# Substitutions in a nanobody directed at a DUF222 domain-containing protein

A histidine flanked by two glycines marked the target site, on a DUF222 domain-containing protein from Mycobacterium intracellulare. Around its loop lay helices bearing two arginines and a patch of nonpolar side chains. The binder was a nanobody (VHH), numbered sequentially along its chain.

Target sequence: MYRWRAAPGRHPRGTWHVLALHQKESNNNMSDGLGWVNVPAHWWDLMAPPPAFNVIVVAAELASEGNSDMAASIVVDARQDPRWLGIAGVRTLAGLLAGHGAHERFNQLRADLIDRAAHQHGDDIDDRVTASLEAVSMAECYERQQMGRLAELTSGSPFGPRETATVAAQLVGGIVAIAAGDDTRPIFSALRDRFGITR

Starting nanobody: EVQLLESGGGLVQPGGSLRLSCAASGRTIEFDDMAWFRQAPGKERELVSEINFFGSKIYADSVKGRFTISRDNSKNTLYLQMNSLKPEDTAVYYCNALGYPNGDSYDYWGQGTLVTVSS

The two are predicted to dock like this:
């Protein structure tokens, strides 16, 4: 059985797939105790389990190669604790945009997402855009160490940590694809070194 | 020992151009966040431009369209091309590398190079 290998292509406008998020049944699943409200506050100070971080990086790599549907499937089907997936996703996005220019990078990303939302004609505001904007806000709070605001944002979210992880991985992959040209692997290696799950 | 050595500063007339260089030794800068800061007399140091570890570039509003940051990984060197210089650009310019030795962020600084824009 072959592992499929297509010639790489990059879509000019990014690779987010509208159907990448599963419907509301995957939102903040409160009945199983695995929602954002079930994340202990001190977990943000702990090393995330390496398998959860690896799910996010693999999904982001797939998204950077134009495979956003497969990126979403990897996160959705992951057996790891969704709460750790959400934390790993937020941390990975924060780590990608960290640095002296972080404020402007978060502002630019937010503006791009808002512009895309303005081009949608349905009043069913795409949950994926809303989840993406929320993930950006969570990542910015984490990068700035605004943990009280992060707790408010996570506990008030209409989305679950798995949905947050999905959009975070897709955002990371999309940003890297725009920046990297032909080879994204060294960037993901550096990202692992900079902001692994143990920050 | 990590060292950042700036060069290329000097006296130039308004409208002129300069190219600053920052040669790094003691670490490879390819995957650091690299930046130029400047400090005018009596003012706080401010970010002029940054190129991050994956090549994303940020510019202060006051220099957009006039300055270009770049990095040559084969020479381990950061550049700032400054065009259409104004008297307001007069400052000491500092090279900065933000790295993550052993997991924690660390800023490395050069000693600075003076740029004077004056008629």
């Amino acid at each position: 059985m072959y592992r499929w290998r297509a010639a790489p292509g990059r879509h000019p406008r990014g690779t987010w797939h509208v159907l990448a998020l599963h419907q509301k049944e995957s939102n903040n699943n409160m009945s199983d105790g695995l929602g954002w409200v079930n994340v202990p506050a001190h977990w943000w100070d702990l090393m995330a389990p390496p398998p959860a971080f690896n799910v996010i990086v693999v999904a982001a790599e797939l998204a950077s190669e134009g495979n956003s549907d497969m990126a979403a499937s990897i996160v959705v089907d992951a057996r790891q604790d969704p709460r750790w997936l959400g934390i790993a996703g937020v941390r990975t996005l924060a780590g990608l945009l960290a640095g002296h220019g972080a404020h402007e990078r978060f502002n630019q990303l937010r503006a791009d997402l808002i512009d895309r939302a303005a081009h949608q004609h349905g009043d069913d505001i795409d949950d994926r855009v809303t989840a993406s904007l929320e993930a950006v806000s969570m990542a910015e709070c984490y990068e700035r160490q605004q943990m009280g605001r992060l707790a408010e944002l996570t506990s008030g979210s209409p989305f679950g940590p798995r949905e947050t992880a999905t959009v975070a991985a897709q955002l990371v992959g999309g940003i890297v694809a725009i920046a990297a040209g032909d080879d994204t692997r060294p960037i993901f290696s550096a990202l692992r070194d900079r902001f692994g799950i143990t920050r | 020992e990590v060292q950042l050595l700036e060069s290329g500063g000097g006296l130039v007339q308004p409208g002129g151009s300069l190219r600053l260089s920052c040669a790094a030794s003691g670490r490879t800068i390819e995957f650091d966040d690299m930046a130029w800061f400047r400090q005018a007399p009596g003012k706080e140091r401010e970010l002029v431009s940054e190129i991050n570890f994956f090549g994303s570039k940020i510019y202060a509003d006051s220099v957009k369209g006039r300055f270009t940051i770049s990095r040559d990984n084969s020479k381990n060197t950061l550049y700032l091309q400054m065009n259409s210089l104004k008297p307001e650009d007069t400052a000491v310019y500092y090279c900065n590398a933000l790295g993550y030795p052993n997991g924690d962020s660390y800023d490395y600084w050069g000693q600075g190079t003076l740029v004077t824009v004056s008629s």

All structures and binding changes came from computational prediction, and none was measured experimentally. At each step, a script made substitutions in the incumbent, the best design up to that point.

## CDR2 between the target's Arg105 and the nonpolar patch

In step 1, p.Ile58Leu came out behind the starting design in the prediction. The binder's Ile58 had rested against the target's Glu104 and Arg105. Leucine kept both and added Gly101, but the binder's Glu50 stopped packing against the target's His100, which may have outweighed the gain.

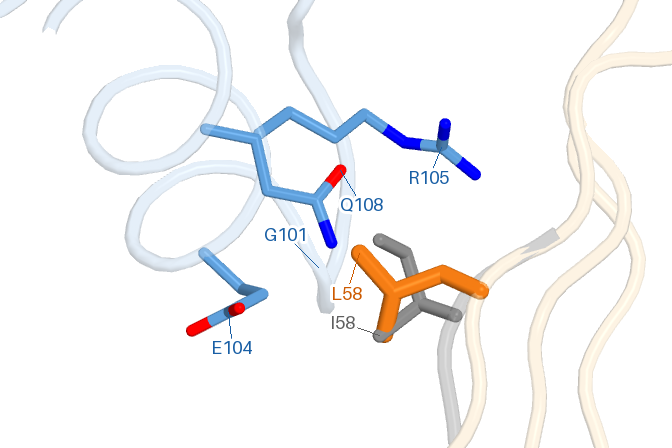
The binder's p.Ile58Leu is shown near Gly101, Glu104 and Arg105, with the old side chain gray, the new one orange and target residues blue. Dashes in these pictures mark polar contacts in a single prediction; only those that persist from model to model count as bonds in the text.

Step 2 introduced p.Glu50Asp + p.Leu98Phe, and computed binding fell sharply, leaving no reliable model of the complex. Glu50 had formed a salt bridge with the target's Arg105 and hydrogen bonds to the backbone of His100 and Gly101, while Leu98 lay against Gly99. Aspartate may have been too short to reach these partners, or phenylalanine too bulky for the loop.

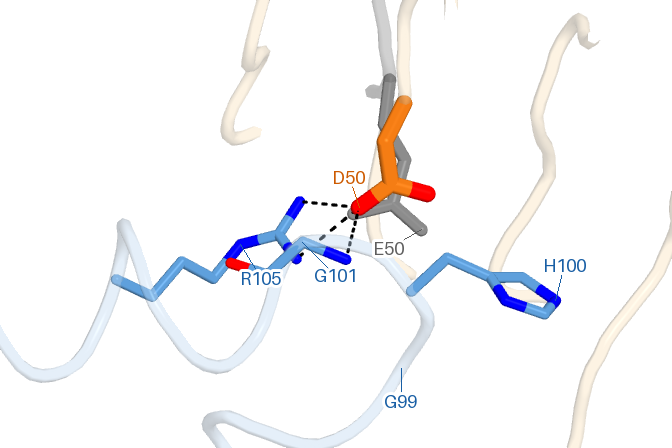
The p.Glu50Asp substitution is shown with the target's Gly99, His100, Gly101 and Arg105.

With p.Asn52Leu + p.Lys57Ile in step 3, predicted binding improved, and the variant became the incumbent. Leu52 lay against the target's Arg105 as asparagine had, perhaps better suiting its nonpolar stem. Ile57 grazed that arginine, whereas lysine had made no consistent contact. Elsewhere, Glu50 gained contacts with the target's Gly99 and Arg105, Phe54 reached Val176, and Phe53 lost Leu191. Neither substitution could be credited alone.

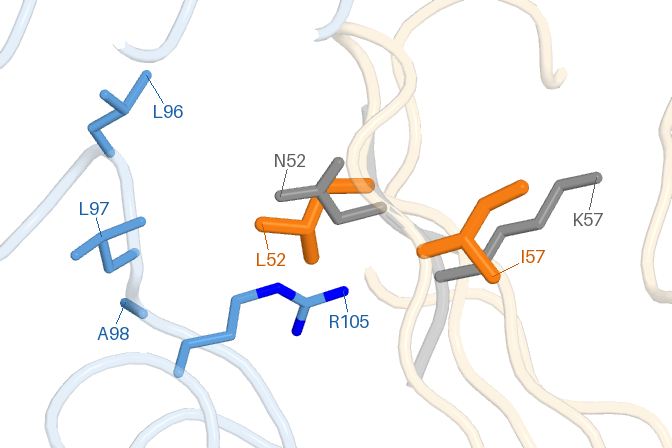
The p.Asn52Leu + p.Lys57Ile pair is shown with the target's Leu96, Leu97, Ala98 and Arg105.

The step 4 pair, p.Leu52Phe + p.Ser56Trp, came out far behind, with no dependable placement predicted. Both binder positions had contacted the target's Arg105, Ser56 through hydrogen bonds. Tryptophan removed the serine hydroxyl, and two large rings may have crowded the arginine.

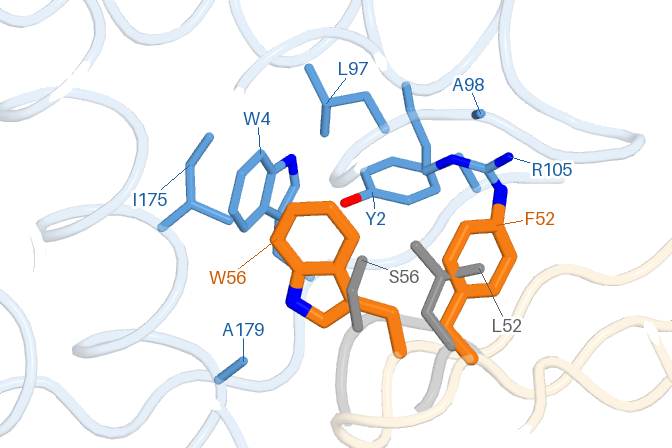
The p.Leu52Phe + p.Ser56Trp pair is shown with the target's Leu97, Arg105, Ile175 and Ala179.

Step 5 tested p.Phe54Ile + p.Ile57Val; predicted binding was greatly reduced and the pose became uncertain. Phe54 had nestled among the target's Leu96, Ile175, Val176, Ala179 and Ile187, whereas Ile57 only brushed Arg105. The likelier cause was that isoleucine, though hydrophobic, could not fill the ring's space.

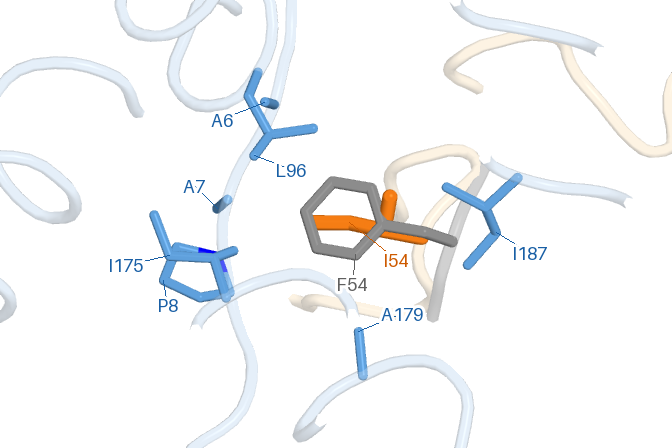
The p.Phe54Ile substitution is shown with the target's Leu96, Ile175, Ala179 and Ile187.

In step 6, p.Phe54Gly alone sent computed binding steeply down, again without a credible complex. Glycine offered no side chain to the nonpolar patch, supporting the view that the binder's ring served as an anchor.

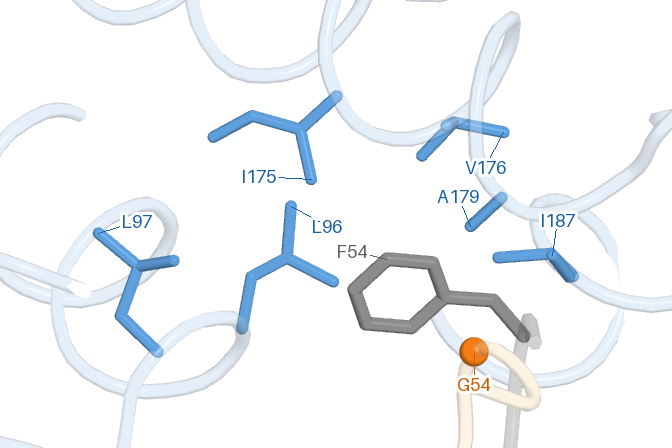
The p.Phe54Gly substitution is shown with the target's Leu96, Ile175, Val176, Ala179 and Ile187.

For p.Ser56Thr + p.Tyr59Leu, in step 7, predicted binding was much reduced and no trustworthy pose emerged. Threonine retained a hydroxyl, but its extra methyl may have disturbed the hydrogen bonds from position 56 to the target's Arg105. Tyr59 had no regular target contact, although it might have supported the binder's own fold.

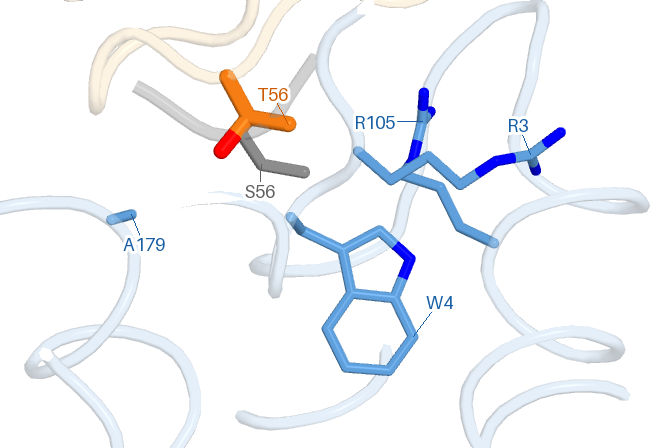
The p.Ser56Thr substitution is shown with the target's Arg3, Trp4, Arg105 and Ala179.

## The three CDRs across the site

Step 8 combined p.Phe31Trp + p.Ile58Leu + p.Tyr100Arg + p.Asp107Glu, which came out ahead in the prediction and were all carried forward. In CDR1, the larger Trp31 added the target's Ile187 to its contacts with Pro186 and Ala190, while Phe53 lost Ile187. Leu58 kept Gly101 and exchanged Arg105 for Glu104. In CDR3, Glu107 preserved the hydrogen bond to the target's His100. Arg100 touched the target's Ala98 and, like tyrosine, Arg194, despite now bringing two positive charges together.

The binder's Asn102 and Gly103 also gained backbone-to-backbone hydrogen bonds with Asp193 and Arg194, respectively. No substitution was isolated here, and Leu58 had been unfavorable alone in the starting design.

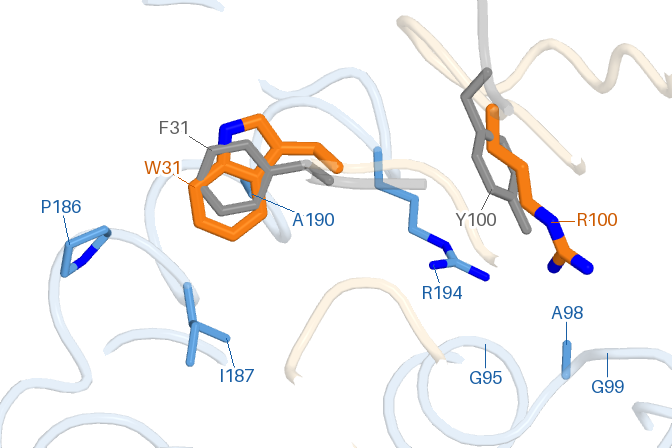
The p.Phe31Trp and p.Tyr100Arg substitutions are shown with the target's Ala98, Pro186, Ile187, Ala190 and Arg194.

Step 9 made p.Glu50Ala + p.Leu52Tyr + p.Phe54His + p.Gly103Asn, and computed binding dropped heavily, with no convincing pose. The binder lost the carboxylate that paired with the target's Arg105, gained bulk beside that arginine, and offered the nonpolar patch a more polar ring. Asparagine may also have strained the backbone that bonded to Arg194. Any of these could have been responsible.

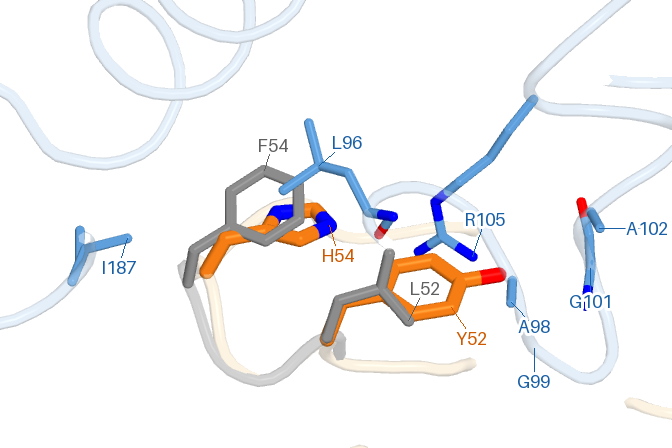
The p.Leu52Tyr and p.Phe54His substitutions, overlaid on the incumbent's pose, are shown with the target's Leu96, Arg105 and Ile187.

In step 10, p.Asp33Thr + p.Phe53Pro fell far behind in the prediction and could not be placed reliably. Asp33 had formed a salt bridge with the target's Arg194, and Phe53 had lain against Leu96, Ala190, Leu191 and Arg194. Removing both the charge and the ring probably left that arginine poorly held, and proline may have distorted CDR2.

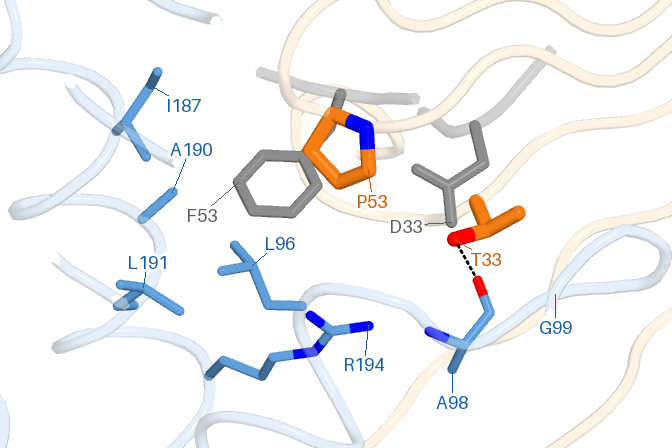
The p.Asp33Thr + p.Phe53Pro pair is shown with the target's Leu96, Ala190, Leu191 and Arg194.

Under p.Trp31Val + p.Ile57Asn, in step 11, computed binding went down. Val31 reached only the target's Ala190, giving up Pro186 and Ile187, while Asn57 skimmed Arg105 as isoleucine had. Phe53 regained Ile187, and Asn96 and Leu98 packed against the target's His100, but this apparently did not make up for the smaller side chain at position 31.

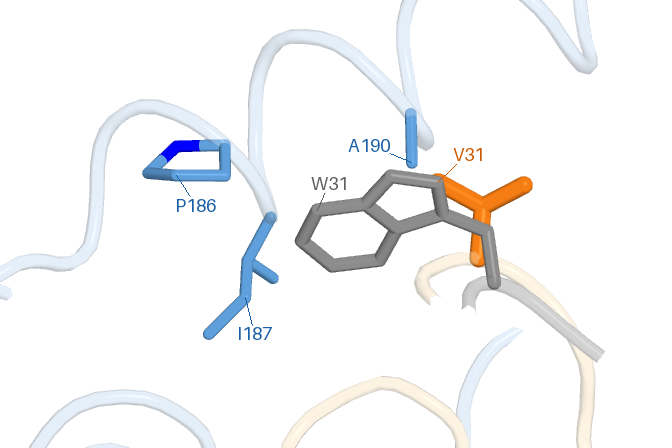
The p.Trp31Val substitution is shown with the target's Pro186, Ile187 and Ala190.

Step 12, p.Asp33Glu + p.Leu58Thr, reduced predicted binding severely and left the pose in doubt. Glutamate kept the charge, but its length may have misaligned the salt bridge to the target's Arg194. Alternatively, the smaller, polar threonine may have covered the target's Gly101 and Glu104 less well than leucine.

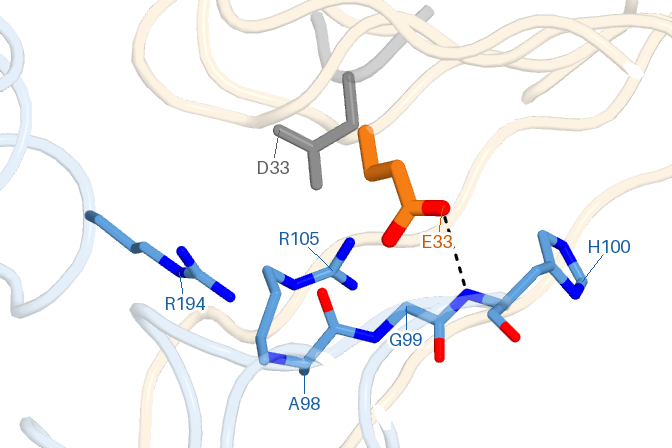
The p.Asp33Glu substitution is shown with the target's Gly99, His100, Arg105 and Arg194.

## The CDR3 tip and the flank of CDR2

After p.Ile57Val + p.Asn102Arg in step 13, predicted binding was essentially unchanged, and the incumbent stayed. Val57 made only glancing contact with the target's Tyr2 and Arg105. Arg102 traded the backbone hydrogen bond to Asp193 for light contacts from Asp193 to Gly196, and Leu98 gained the target's His100. The apparent tolerance of Val57 pointed again to position 54 as the cause in step 5.

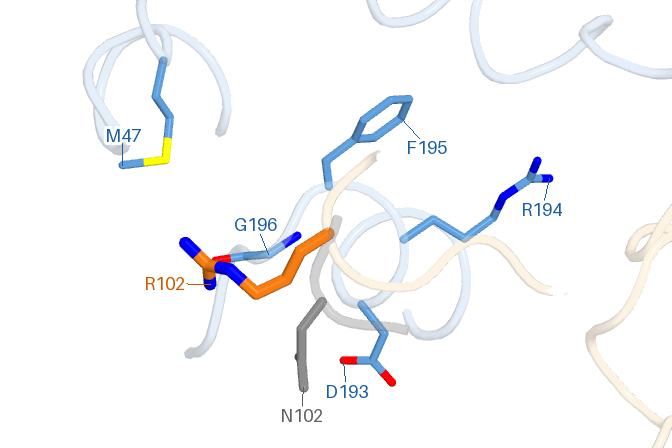
The p.Asn102Arg substitution is shown with the target's Asp193, Arg194, Phe195 and Gly196.

The step 14 substitution, p.Leu58Lys, came out far behind, with no secure pose predicted. Leucine had packed against the target's Gly101 and Glu104. Lysine might have been expected to pair with that glutamate, but the result suggested a need for nonpolar packing, or repulsion from the nearby Arg105.

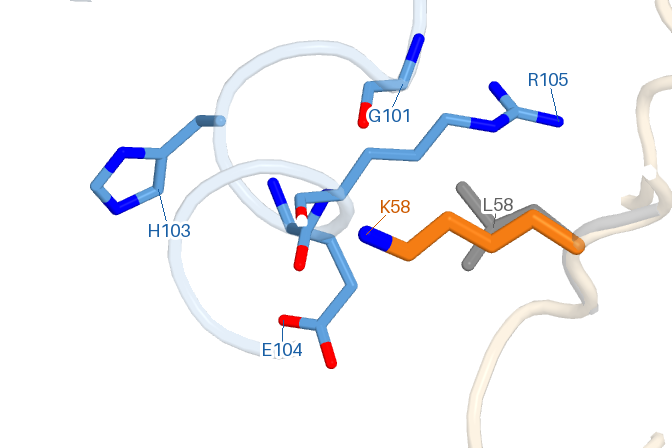
The p.Leu58Lys substitution, overlaid on the incumbent's pose, is shown with the target's Gly101, His103, Glu104 and Arg105.

In step 15, p.Pro101Ser raised computed binding and was retained. Proline had only brushed the target's Asp193, and serine lightly touched both Asp193 and Arg194. The neighboring Asn102, however, gained a backbone hydrogen bond to Arg194 and packed against Gly196. Removing the proline ring plausibly let CDR3 settle along the target's backbone.

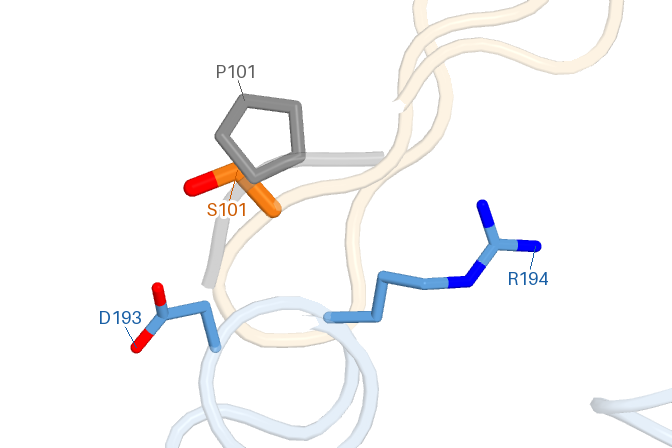
The p.Pro101Ser substitution is shown with the target's Asp193 and Arg194.

## The interface as a whole

The best design carried the substitutions from steps 3, 8 and 15. It came out far ahead of the starting nanobody in the prediction, with a confidently modelled interface.

Best design: EVQLLESGGGLVQPGGSLRLSCAASGRTIEWDDMAWFRQAPGKERELVSEILFFGSILYADSVKGRFTISRDNSKNTLYLQMNSLKPEDTAVYYCNALGRSNGDSYEYWGQGTLVTVSS

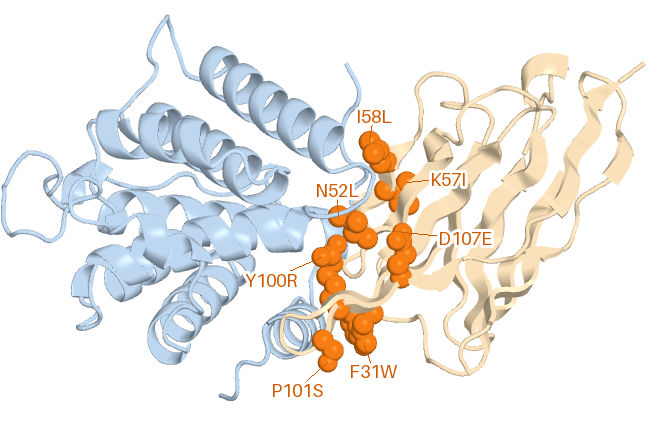
The final complex is shown with the target pale blue, the binder pale orange and side chains differing from the start as orange spheres.

The predictions favored large aromatic side chains against the target's nonpolar helical surface: Phe54 most clearly, with Phe53 and Trp31 alongside. They favored an acid for each arginine, Glu50 for the target's Arg105 and Asp33 for Arg194, with a small hydrogen-bonding Ser56 and aliphatic Leu52 also at Arg105. The target's His100 was held by packing from Phe37, Leu47 and Leu98 and by hydrogen bonds from Asn96 and Glu107. Binder position 58 suited an aliphatic residue, and serine at 101 accompanied fuller backbone pairing of CDR3 with Asp193 and Arg194.

The clearest changes to avoid, by these predictions, were stripping the ring from position 54 and placing lysine at 58. Resizing or neutralizing either acid, enlarging Ser56, placing rings at 52 and shrinking Trp31 also appeared unfavorable, although each was tested only alongside other substitutions.